Editing an antibody Fv against a DUF4926 domain-containing protein

The target is a DUF4926 domain-containing protein from Oxalobacteraceae: MKFEQYDVVRLKGLHMQVRDHADEFNLRLPVAGDVATIVEVYSKPPGYVLECSDRTGITQWLIAFGPDDVELELVE

The starting Fv, with its heavy and light chains each numbered sequentially, is: VH: EVQLVQSGAEVKKPGESLRISCKGSGYTFTLYSLEWVRQMPGKGLEWMGDISLVLSDTNYSPSFQGHVTISADKSISTAYLQWSSLKASDTAMYYCARFKLRPGSVEQYWGQGTLVTVSS VL: DIVMTQTPLSLPVTPGEPASISCKSSQSLDYEDSDLSYLTWYLQKPGQSPQLLIYWASNRASGVPDRFSGSGSGTDFTLKISRVEAEDVGVYYCQNIKSDVKTFGQGTKLEIK

Computed backbone of the complex, before any changes:
């Protein structure tokens, strides 16, 4: 099942090394269980840009993922 | 352009119910949290609580827990602040605000305020 | 809840002179061992909604003049205005944004003498 822009998703699994992305532009690394919003969907190459914010609006991370980089589950 | 437009001023009596609104436009409403702030006449700002539209939950300052209800209708991009029974001490200006903070940037927008007057 | 304490509460200033406002928190607002602190500063001009001045304790929001500067870490923070102008009149607030309850300081009213 494909996900669409602005879907809210939960990270069920993480299959890429994201250490290099958690520097000056992200507060922390993604972890399984994080809830994020799809802010952009790409098709060439396939992928999603996800943004994880805490409940108060502070972005924890904003990262582009390929389809095999992350296992996602739709959250209502 | 991003806007938060609040409902108009209200004059009420103690014991009455009230719901005021904050409508967001110019952005994707469901991607953001929206918060309410009280300012009593001549006093400072007080954070009341917020609603996370991403996580679909609410949080309240202990001072307001059980006294007000924060809710939203995503279909019309509108958040609400509601009292079931107003007190004279609820007389104040009420602001809604939207906040997003990233390591290198910030976005914040405030509504224009809704004056609520509660008197006998 | 994190308690935010501002001093002074009233700040009369002659135009062109510097101004300094202290904000202290009851708990550290630092993000881990980084140089980032979960503290914002606002100005509410007379008759207006509040406006953001400083985020992450020291970063100026877009459009904020460079005469405004924020500093501090841990529990002690300062907002400085190097040369006060007439349009700087209003009430300044610090706010904790680290906790789920985003408490404000009491406010500092800046007035022109």
């Amino acid at each position: 099942m494909k996900f669409e822009q602005y879907d809210v998703v939960r990270l069920k699994g993480l299959h890429m090394q994201v250490r290099d992305h958690a520097d000056e532009f992200n507060l922390r690394l993604p972890v399984a269980g994080d809830v994020a919003t799809i802010v952009e969907v790409y098709s060439k190459p396939p992928g999603y840009v996800l943004e994880c914010s805490d409940r108060t609006g502070i972005t924890q991370w904003l990262i582009a993922f390929g389809p095999d980089d992350v296992e996602l589950e739709l959250v209502e | 352009e991003v806007q938060l437009v609040q409902s108009g001023a209200e004059v009420k009596k103690p014991g009455e119910s009230l719901r005021i609104s904050c409508k967001g436009s110019g952005y994707t409403f469901t991607l953001y949290s929206l918060e309410w702030v009280r300012q009593m006449p001549g006093k400072g700002l007080e954070w009341m609580g917020d609603i996370s539209l991403v996580l679909s939950d609410t949080n309240y300052s202990p001072s307001f827990q059980g006294h007000v209800t924060i809710s939203a209708d995503k279909s019309i991009s509108t958040a609400y602040l509601q009292w079931s029974s107003l007190k004279a001490s609820d007389t104040a200006m009420y602001y809604c605000a939207r906040f997003k903070l990233r390591p290198g940037s910030v976005e914040q927008y405030w509504g224009q305020g809704t004056l609520v007057t509660v008197s006998s | 809840d994190i308690v935010m304490t501002q001093t002074p509460l009233s700040l009369p200033v002659t135009p062109g002179e510097p101004a300094s406002i202290s904000c202290k928190s009851s708990q550290s607002l630092d993000y881990e061992d980084s140089d980032l602190s979960y503290l914002t500063w606002y100005l509410q001009k007379p008759g207006q909604s509040p406006q953001l001045l400083i985020y992450w304790a020291s970063n100026r929001a877009s459009g904020v003049p460079d005469r405004f500067s924020g500093s501090g870490s841990g529990t002690d923070f300062t907002l400085k205005i190097s040369r006060v102008e007439a349009e700087d009149v209003g009430v300044y607030y610090c706010q904790n944004i680290k906790s789920d309850v985003k408490t404000f300081g009491q406010g500092t009213k800046l007035e022109i003498k």

All structures and outcomes here are model predictions, untested by experiment.

Problem: Round 1 makes heavy S52N and heavy R102Q. Report the expected binding relative to the starting design.

Solution: It is likely comparable, so the start remains the working design. Heavy N52 stays against target R55 and adds a hydrogen bond to its backbone. Heavy Q102 still touches target T59 but trades the salt bridge with target E51 for a hydrogen bond, while heavy K100 loses its bond to target S53. Gains and losses may cancel.

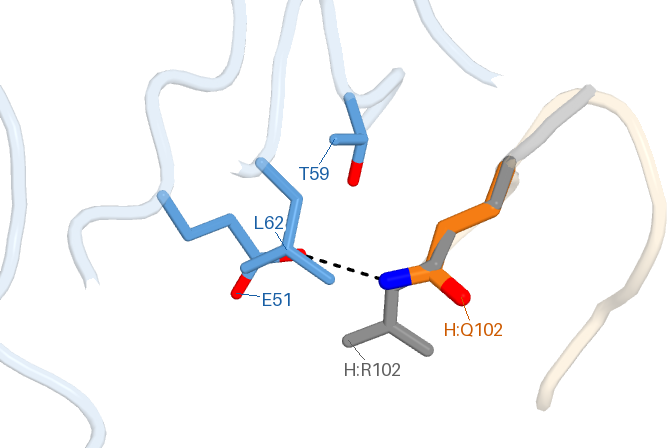
Heavy R102Q with target E51, T59 and L62, showing the old side chain in gray, the new one in orange and the target's residues in blue. These views use one predicted model apiece and draw its polar contacts as dashes; some don't hold up in repeat predictions, and the text doesn't count them.

Problem: In round 2, does light D100E hurt predicted binding?

Solution: No, predicted binding is essentially unchanged, and the edit is dropped. Glutamate in this CDR-L3 position carries the same charge farther out, but like aspartate it only grazes target R55.

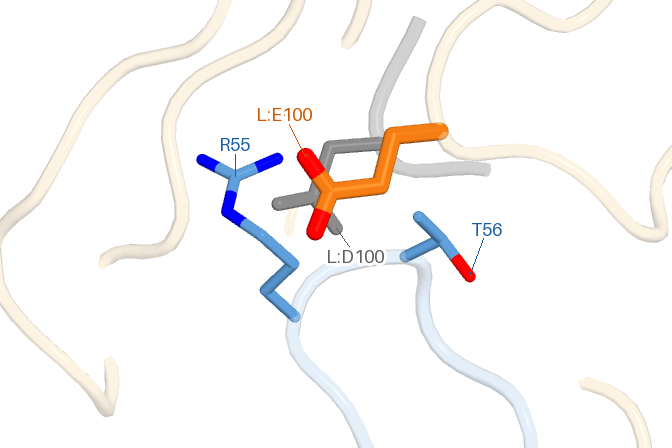
Light D100E with target R55 and T56.

Problem: Do the round 3 edits, heavy S33N and heavy D57E, give the target a stronger predicted partner than the working design?

Solution: Yes, a stronger one is predicted, and both edits are kept. In CDR-H1, heavy N33 retains serine's hydrogen bond to the target R55 backbone but loses contact with target T56. In CDR-H2, heavy E57 gives up aspartate's salt bridge and backbone hydrogen bond to target R55. Light K102 gains a bond to the target T56 backbone. With so much lost, the contacts do not readily explain the improvement.

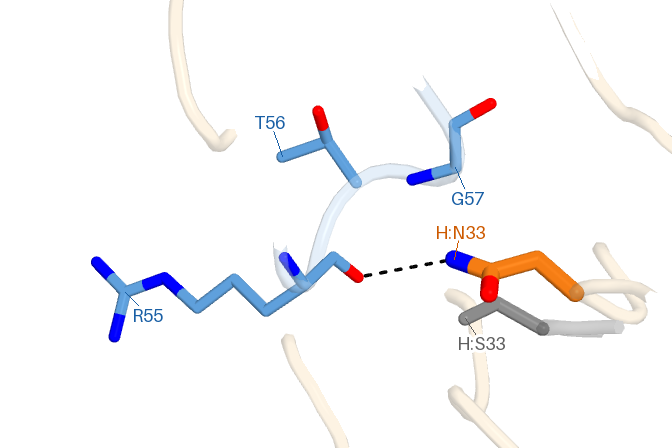
Heavy S33N with target R55, T56 and G57.

Problem: Round 4 makes heavy P103V. Describe how this variant is expected to bind compared with the working design.

Solution: It is expected to bind more tightly and becomes the working design. Proline and valine both rest against target loop residues F25, N26 and L27, so no new partner explains the gain. Valine may fit this partly hydrophobic patch better, or relieve the constraint that proline places on the CDR-H3 backbone.

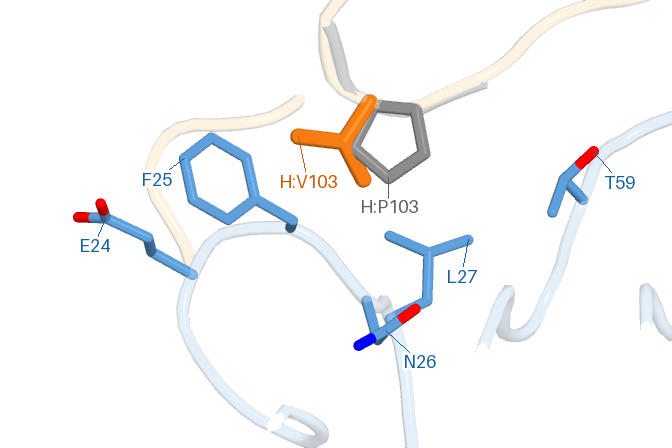
Heavy P103V with target E24, F25, N26, L27 and T59.

Problem: Round 5 makes heavy T28I and light K102Q. True or false: the variant and the working design are predicted to bind about equally?

Solution: True, they are predicted to be about equal, and neither edit is kept. Heavy I28 lies against target Y6 as threonine did. Light Q102 still touches target T56 but loses lysine's hydrogen bond to its backbone. That bond seems dispensable, unless the more hydrophobic isoleucine compensates.

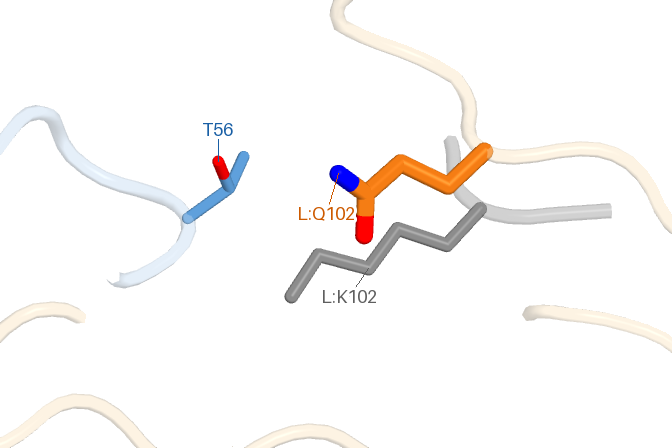
Light K102Q with target T56.

Problem: Categorise the predicted effect of round 6, heavy L31I: affinity-enhancing, affinity-reducing or affinity-neutral.

Solution: It is predicted to be affinity-neutral, so the working design stands. Leucine and isoleucine both cover target strand residues Y6 and T37. This surface apparently accepts an aliphatic side chain with either branching pattern.

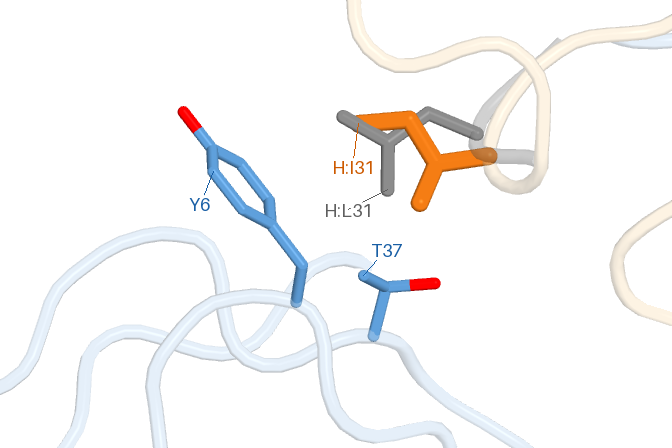
Heavy L31I with target Y6 and T37.

Problem: Round 7 makes heavy V54F and heavy K100G. Report the expected binding relative to the working design.

Solution: It is likely severely impaired, and both edits are discarded. Heavy F54 leaves valine's place on target V8 and only brushes target S53 and D54. Glycine at heavy 100 removes the salt bridge to target E51 and the hydrogen bond to target S53, leaving a faint touch on target G57. Heavy V103 also swaps target N26 for E24. The lost charge pair, the bulky ring or a floppier CDR-H3 could each be responsible.

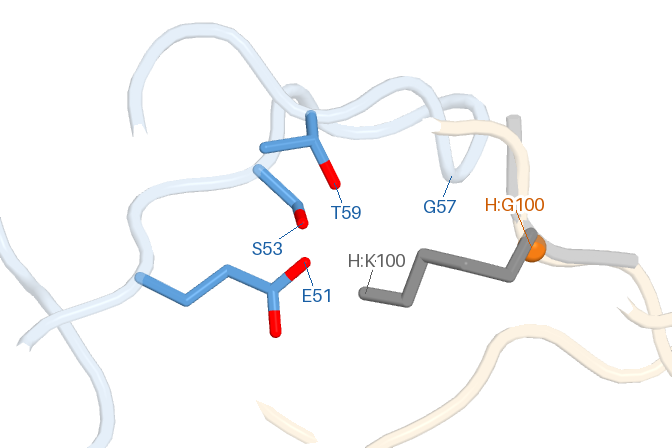
Heavy K100G with target E51, S53, G57 and T59.

Problem: In round 8, do heavy K100H, heavy V103Q and light I97Y hurt predicted binding?

Solution: Yes, predicted binding suffers, so none is kept. Heavy H100 hydrogen-bonds to target E51, S53 and T59 but lacks lysine's salt bridge. Heavy Q103 abandons target F25, N26 and L27 to touch E24 and bond to the D23 backbone. Light Y97 meets target I58 more fully than isoleucine did, and a bond to the target T56 backbone passes from light K102 to heavy N33. The new contacts seem not to repay the lost charge pair and hydrophobic contact.

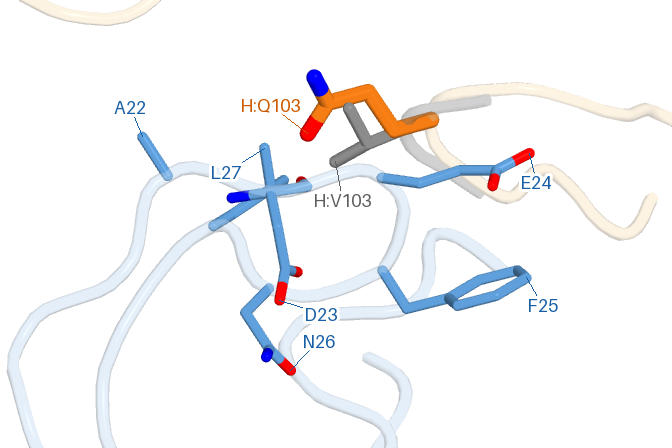
Heavy V103Q with target A22, D23, E24, F25, N26 and L27.

Problem: Do the round 9 edits, heavy V54L, heavy E57W and light L36R, give the target a stronger predicted partner than the working design?

Solution: No, a much weaker one is predicted, and the working design stays. Heavy L54 still touches target V8, but neighbouring heavy L55 loses target V35. Heavy E57, which forms a salt bridge with target R55 in the current model, becomes a tryptophan that merely leans on it. Light R36 bonds to the target E24 backbone, where leucine only skimmed target L27. Crowding in CDR-H2 and the missing charge are plausible causes, though neither is isolated.

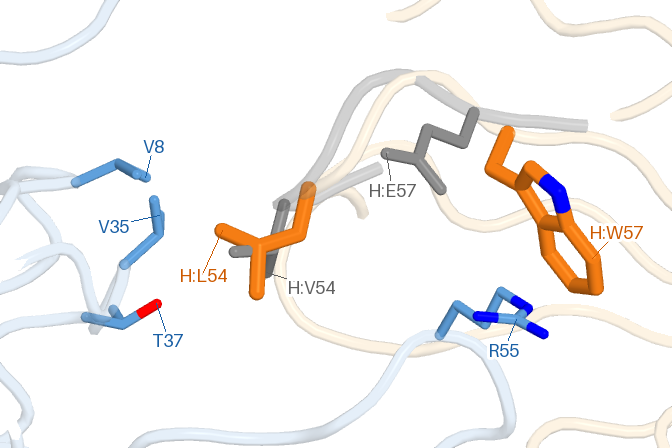
Heavy V54L and heavy E57W with target V8, V35, T37 and R55.

Problem: Round 10 makes heavy V103I and light Y31H. Describe the expected binding compared with the working design.

Solution: The variant is expected to bind about as the working design does and is set aside. Heavy I103 keeps valine's contacts with target F25, N26 and L27 and adds E24. Light H31, like tyrosine, rests on target L27 and hydrogen-bonds to its backbone. Each replacement preserves the essential chemistry, which probably explains the tie.

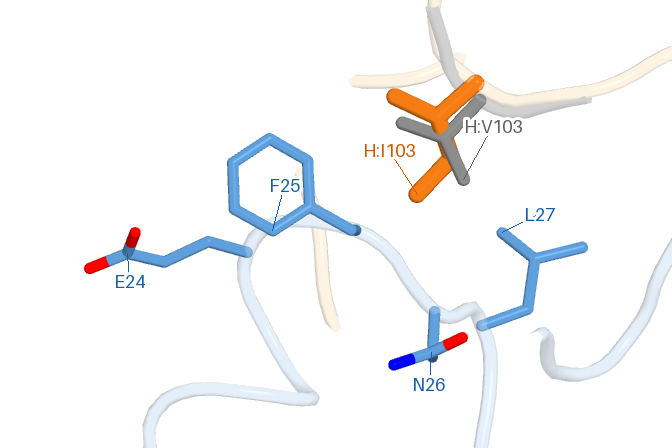
Heavy V103I with target E24, F25, N26 and L27.

Problem: Round 11 makes heavy L31V and heavy L101I. True or false: the variant and the working design are predicted to bind about equally?

Solution: True, the prediction is about equal, and neither edit is carried forward. The smaller heavy V31 still reaches target Y6 and T37. Heavy I101 keeps the backbone-to-backbone hydrogen bond with target T59 but loses the one with target G57, along with leucine's contact with target I58. The contacts do not explain why these losses are tolerated.

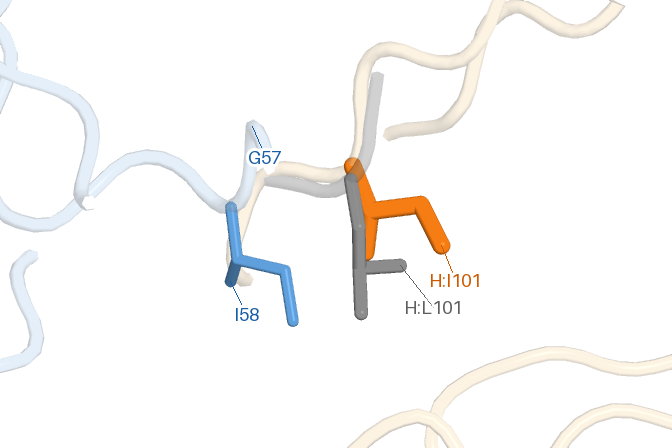
Heavy L101I with target G57 and I58.

Problem: Categorise the predicted effect of round 12, heavy E107D with light D100E: affinity-enhancing, affinity-reducing or affinity-neutral.

Solution: The pair is predicted to be affinity-enhancing and joins the working design. Heavy 107 makes no lasting contact with the target in either form. Light D100 by now forms a salt bridge with target R55, which glutamate preserves. Heavy N33 gains a bond to the target T56 backbone, while heavy K100 loses its bond to target S53. Light D100E alone was neutral in round 2, so the gain may reflect the changed surroundings or an indirect effect of heavy D107 on CDR-H3.

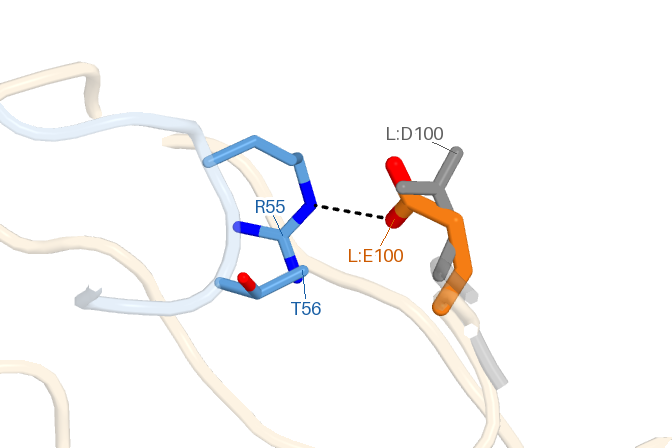
Light D100E with target R55 and T56.

Problem: Round 13 makes heavy S52T, heavy K100T and light Y38M. Report the expected binding relative to the working design.

Solution: It is likely severely impaired, and all three edits are dropped. The variant cannot be placed reliably on the target, so its contacts are unknown. Beforehand, heavy S52 grazed target R55, heavy K100 paired with target E51, and light Y38 lay against target I58. Short, neutral threonine cannot reproduce lysine's salt bridge, and methionine lacks tyrosine's flat ring, but the blame cannot be apportioned.

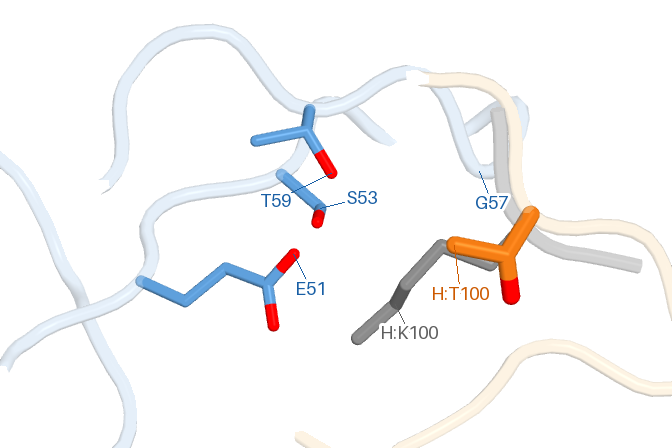
Heavy K100T with target E51, S53, G57 and T59.

Problem: In round 14, do heavy L31I, heavy Q108I and light N59K hurt predicted binding?

Solution: No, they are predicted to help, and all three are kept. Heavy I31 holds target Y6 but lets go of T37. Heavy 108 and light 59 have no persistent target contact before or after. Elsewhere, heavy T28 gains a hydrogen bond to target Y6, and heavy F99 settles against target T56 and I58. Since heavy L31I alone was neutral in round 6, the other edits may help indirectly by adjusting the loops.

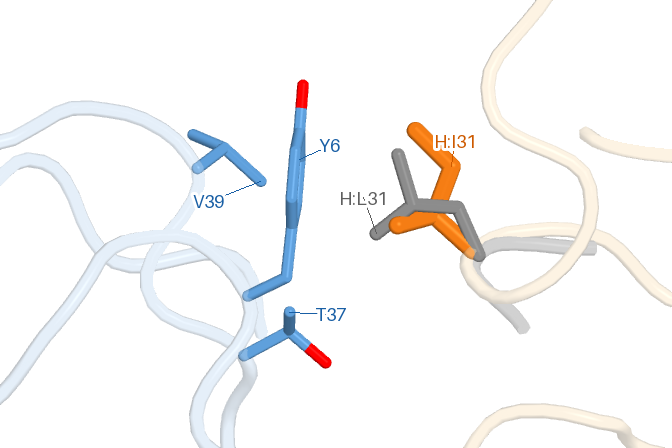
Heavy L31I with target Y6, T37 and V39.

Problem: Do the round 15 edits, heavy F99W and light Y38V, give the target a stronger predicted partner than the working design?

Solution: No, a far weaker one is predicted, and both are rejected. Heavy W99 keeps target T56 and G57 but loses I58, which the small light V38 now scarcely reaches. Heavy N33 and light Y31 lose their bonds to the target T56 and L27 backbones, respectively. New contacts, including a salt bridge from heavy D50 to target R55, do not compensate. Both edits withdraw an aromatic ring from target I58, suggesting that this hydrophobic side chain needs covering.

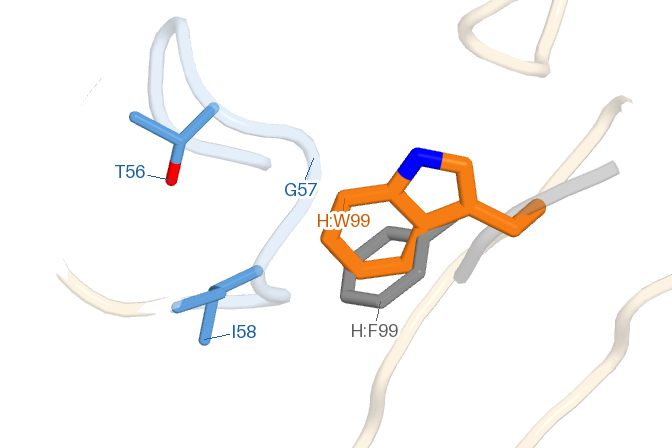
Heavy F99W with target T56, G57 and I58.

Problem: Round 16 makes heavy N33A and light L36Y. Describe the expected binding compared with the working design.

Solution: The variant is expected to bind more weakly and is not kept. Heavy N33 bonded to the backbone of target R55 and T56 and touched G57, whereas alanine only sits against T56. Light Y36, like leucine, hardly meets target L27. Heavy D50 and S52 engage target R55, while light E100 slips off target T56. Losing asparagine's hydrogen bonds is the likeliest cause, although the edits are not separated.

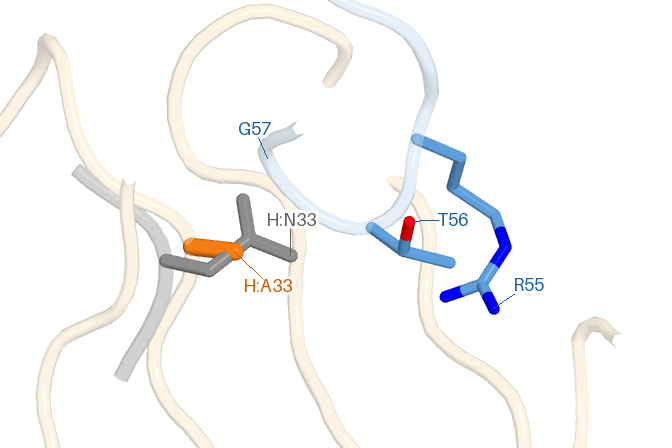
Heavy N33A with target R55, T56 and G57.

Problem: Round 17 makes light S99Y. True or false: the variant and the working design are predicted to bind about equally?

Solution: True, they are predicted to bind about equally, so serine stays. Both side chains make only glancing contact with target T56, and light E100 loses its contact with that residue. At this edge of the interface, the added ring seems to find nothing to cover.

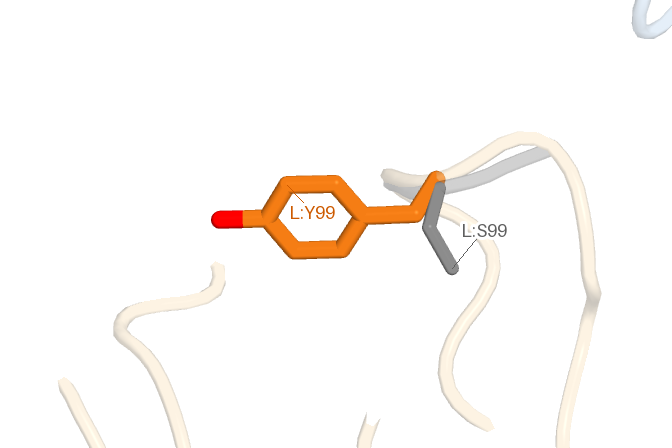
Light S99Y, with no target residue near enough to be drawn.

The best design overall is the working design from round 14. It carries heavy L31I, S33N, D57E, P103V, E107D and Q108I, with light N59K and D100E. It is predicted to bind far better than the start, through a confidently modelled interface.

Its sequence is: VH: EVQLVQSGAEVKKPGESLRISCKGSGYTFTIYNLEWVRQMPGKGLEWMGDISLVLSETNYSPSFQGHVTISADKSISTAYLQWSSLKASDTAMYYCARFKLRVGSVDIYWGQGTLVTVSS VL: DIVMTQTPLSLPVTPGEPASISCKSSQSLDYEDSDLSYLTWYLQKPGQSPQLLIYWASKRASGVPDRFSGSGSGTDFTLKISRVEAEDVGVYYCQNIKSEVKTFGQGTKLEIK

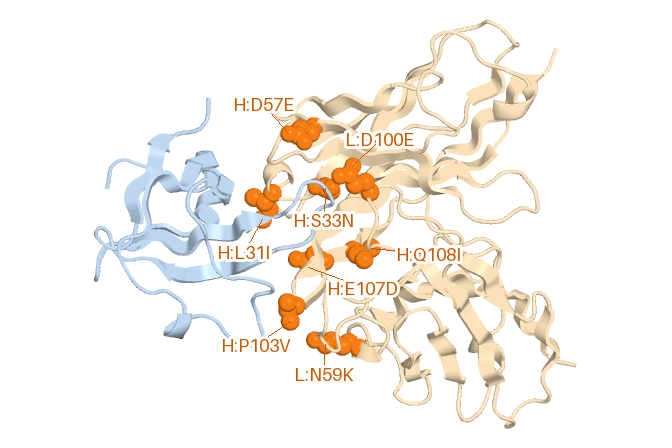
The whole final complex, with the target in pale blue, the binder in pale orange and the side chains that differ from the start as orange spheres.

The predictions favor a binder that grips the target loop from R55 to T59. Target R55 takes acidic partners at heavy 57 and light 100, while the loop's backbone takes hydrogen bonds from asparagine at heavy 33 and the main chain of heavy 101. Target I58 suits hydrophobic cover from heavy F99, heavy L101 and light Y38. Target E51 favors a long, positive side chain at heavy 100: every variant lacking that lysine fares worse, though always alongside other edits. The neighbouring heavy R102 appears more replaceable.

Around this core, the predictions favor valine or isoleucine at heavy 103 against target F25 to L27, and a hydrogen-bonding ring at light 31 for target L27. Modest aliphatic side chains at heavy 31, 54 and 55 suit target Y6, V8 and V35. Judging mostly from combined edits, they argue against enlarging heavy 54, replacing the acid at heavy 57 with a bulky ring, putting a polar side chain at heavy 103, stripping the hydrogen bonds from heavy 33, or uncovering target I58.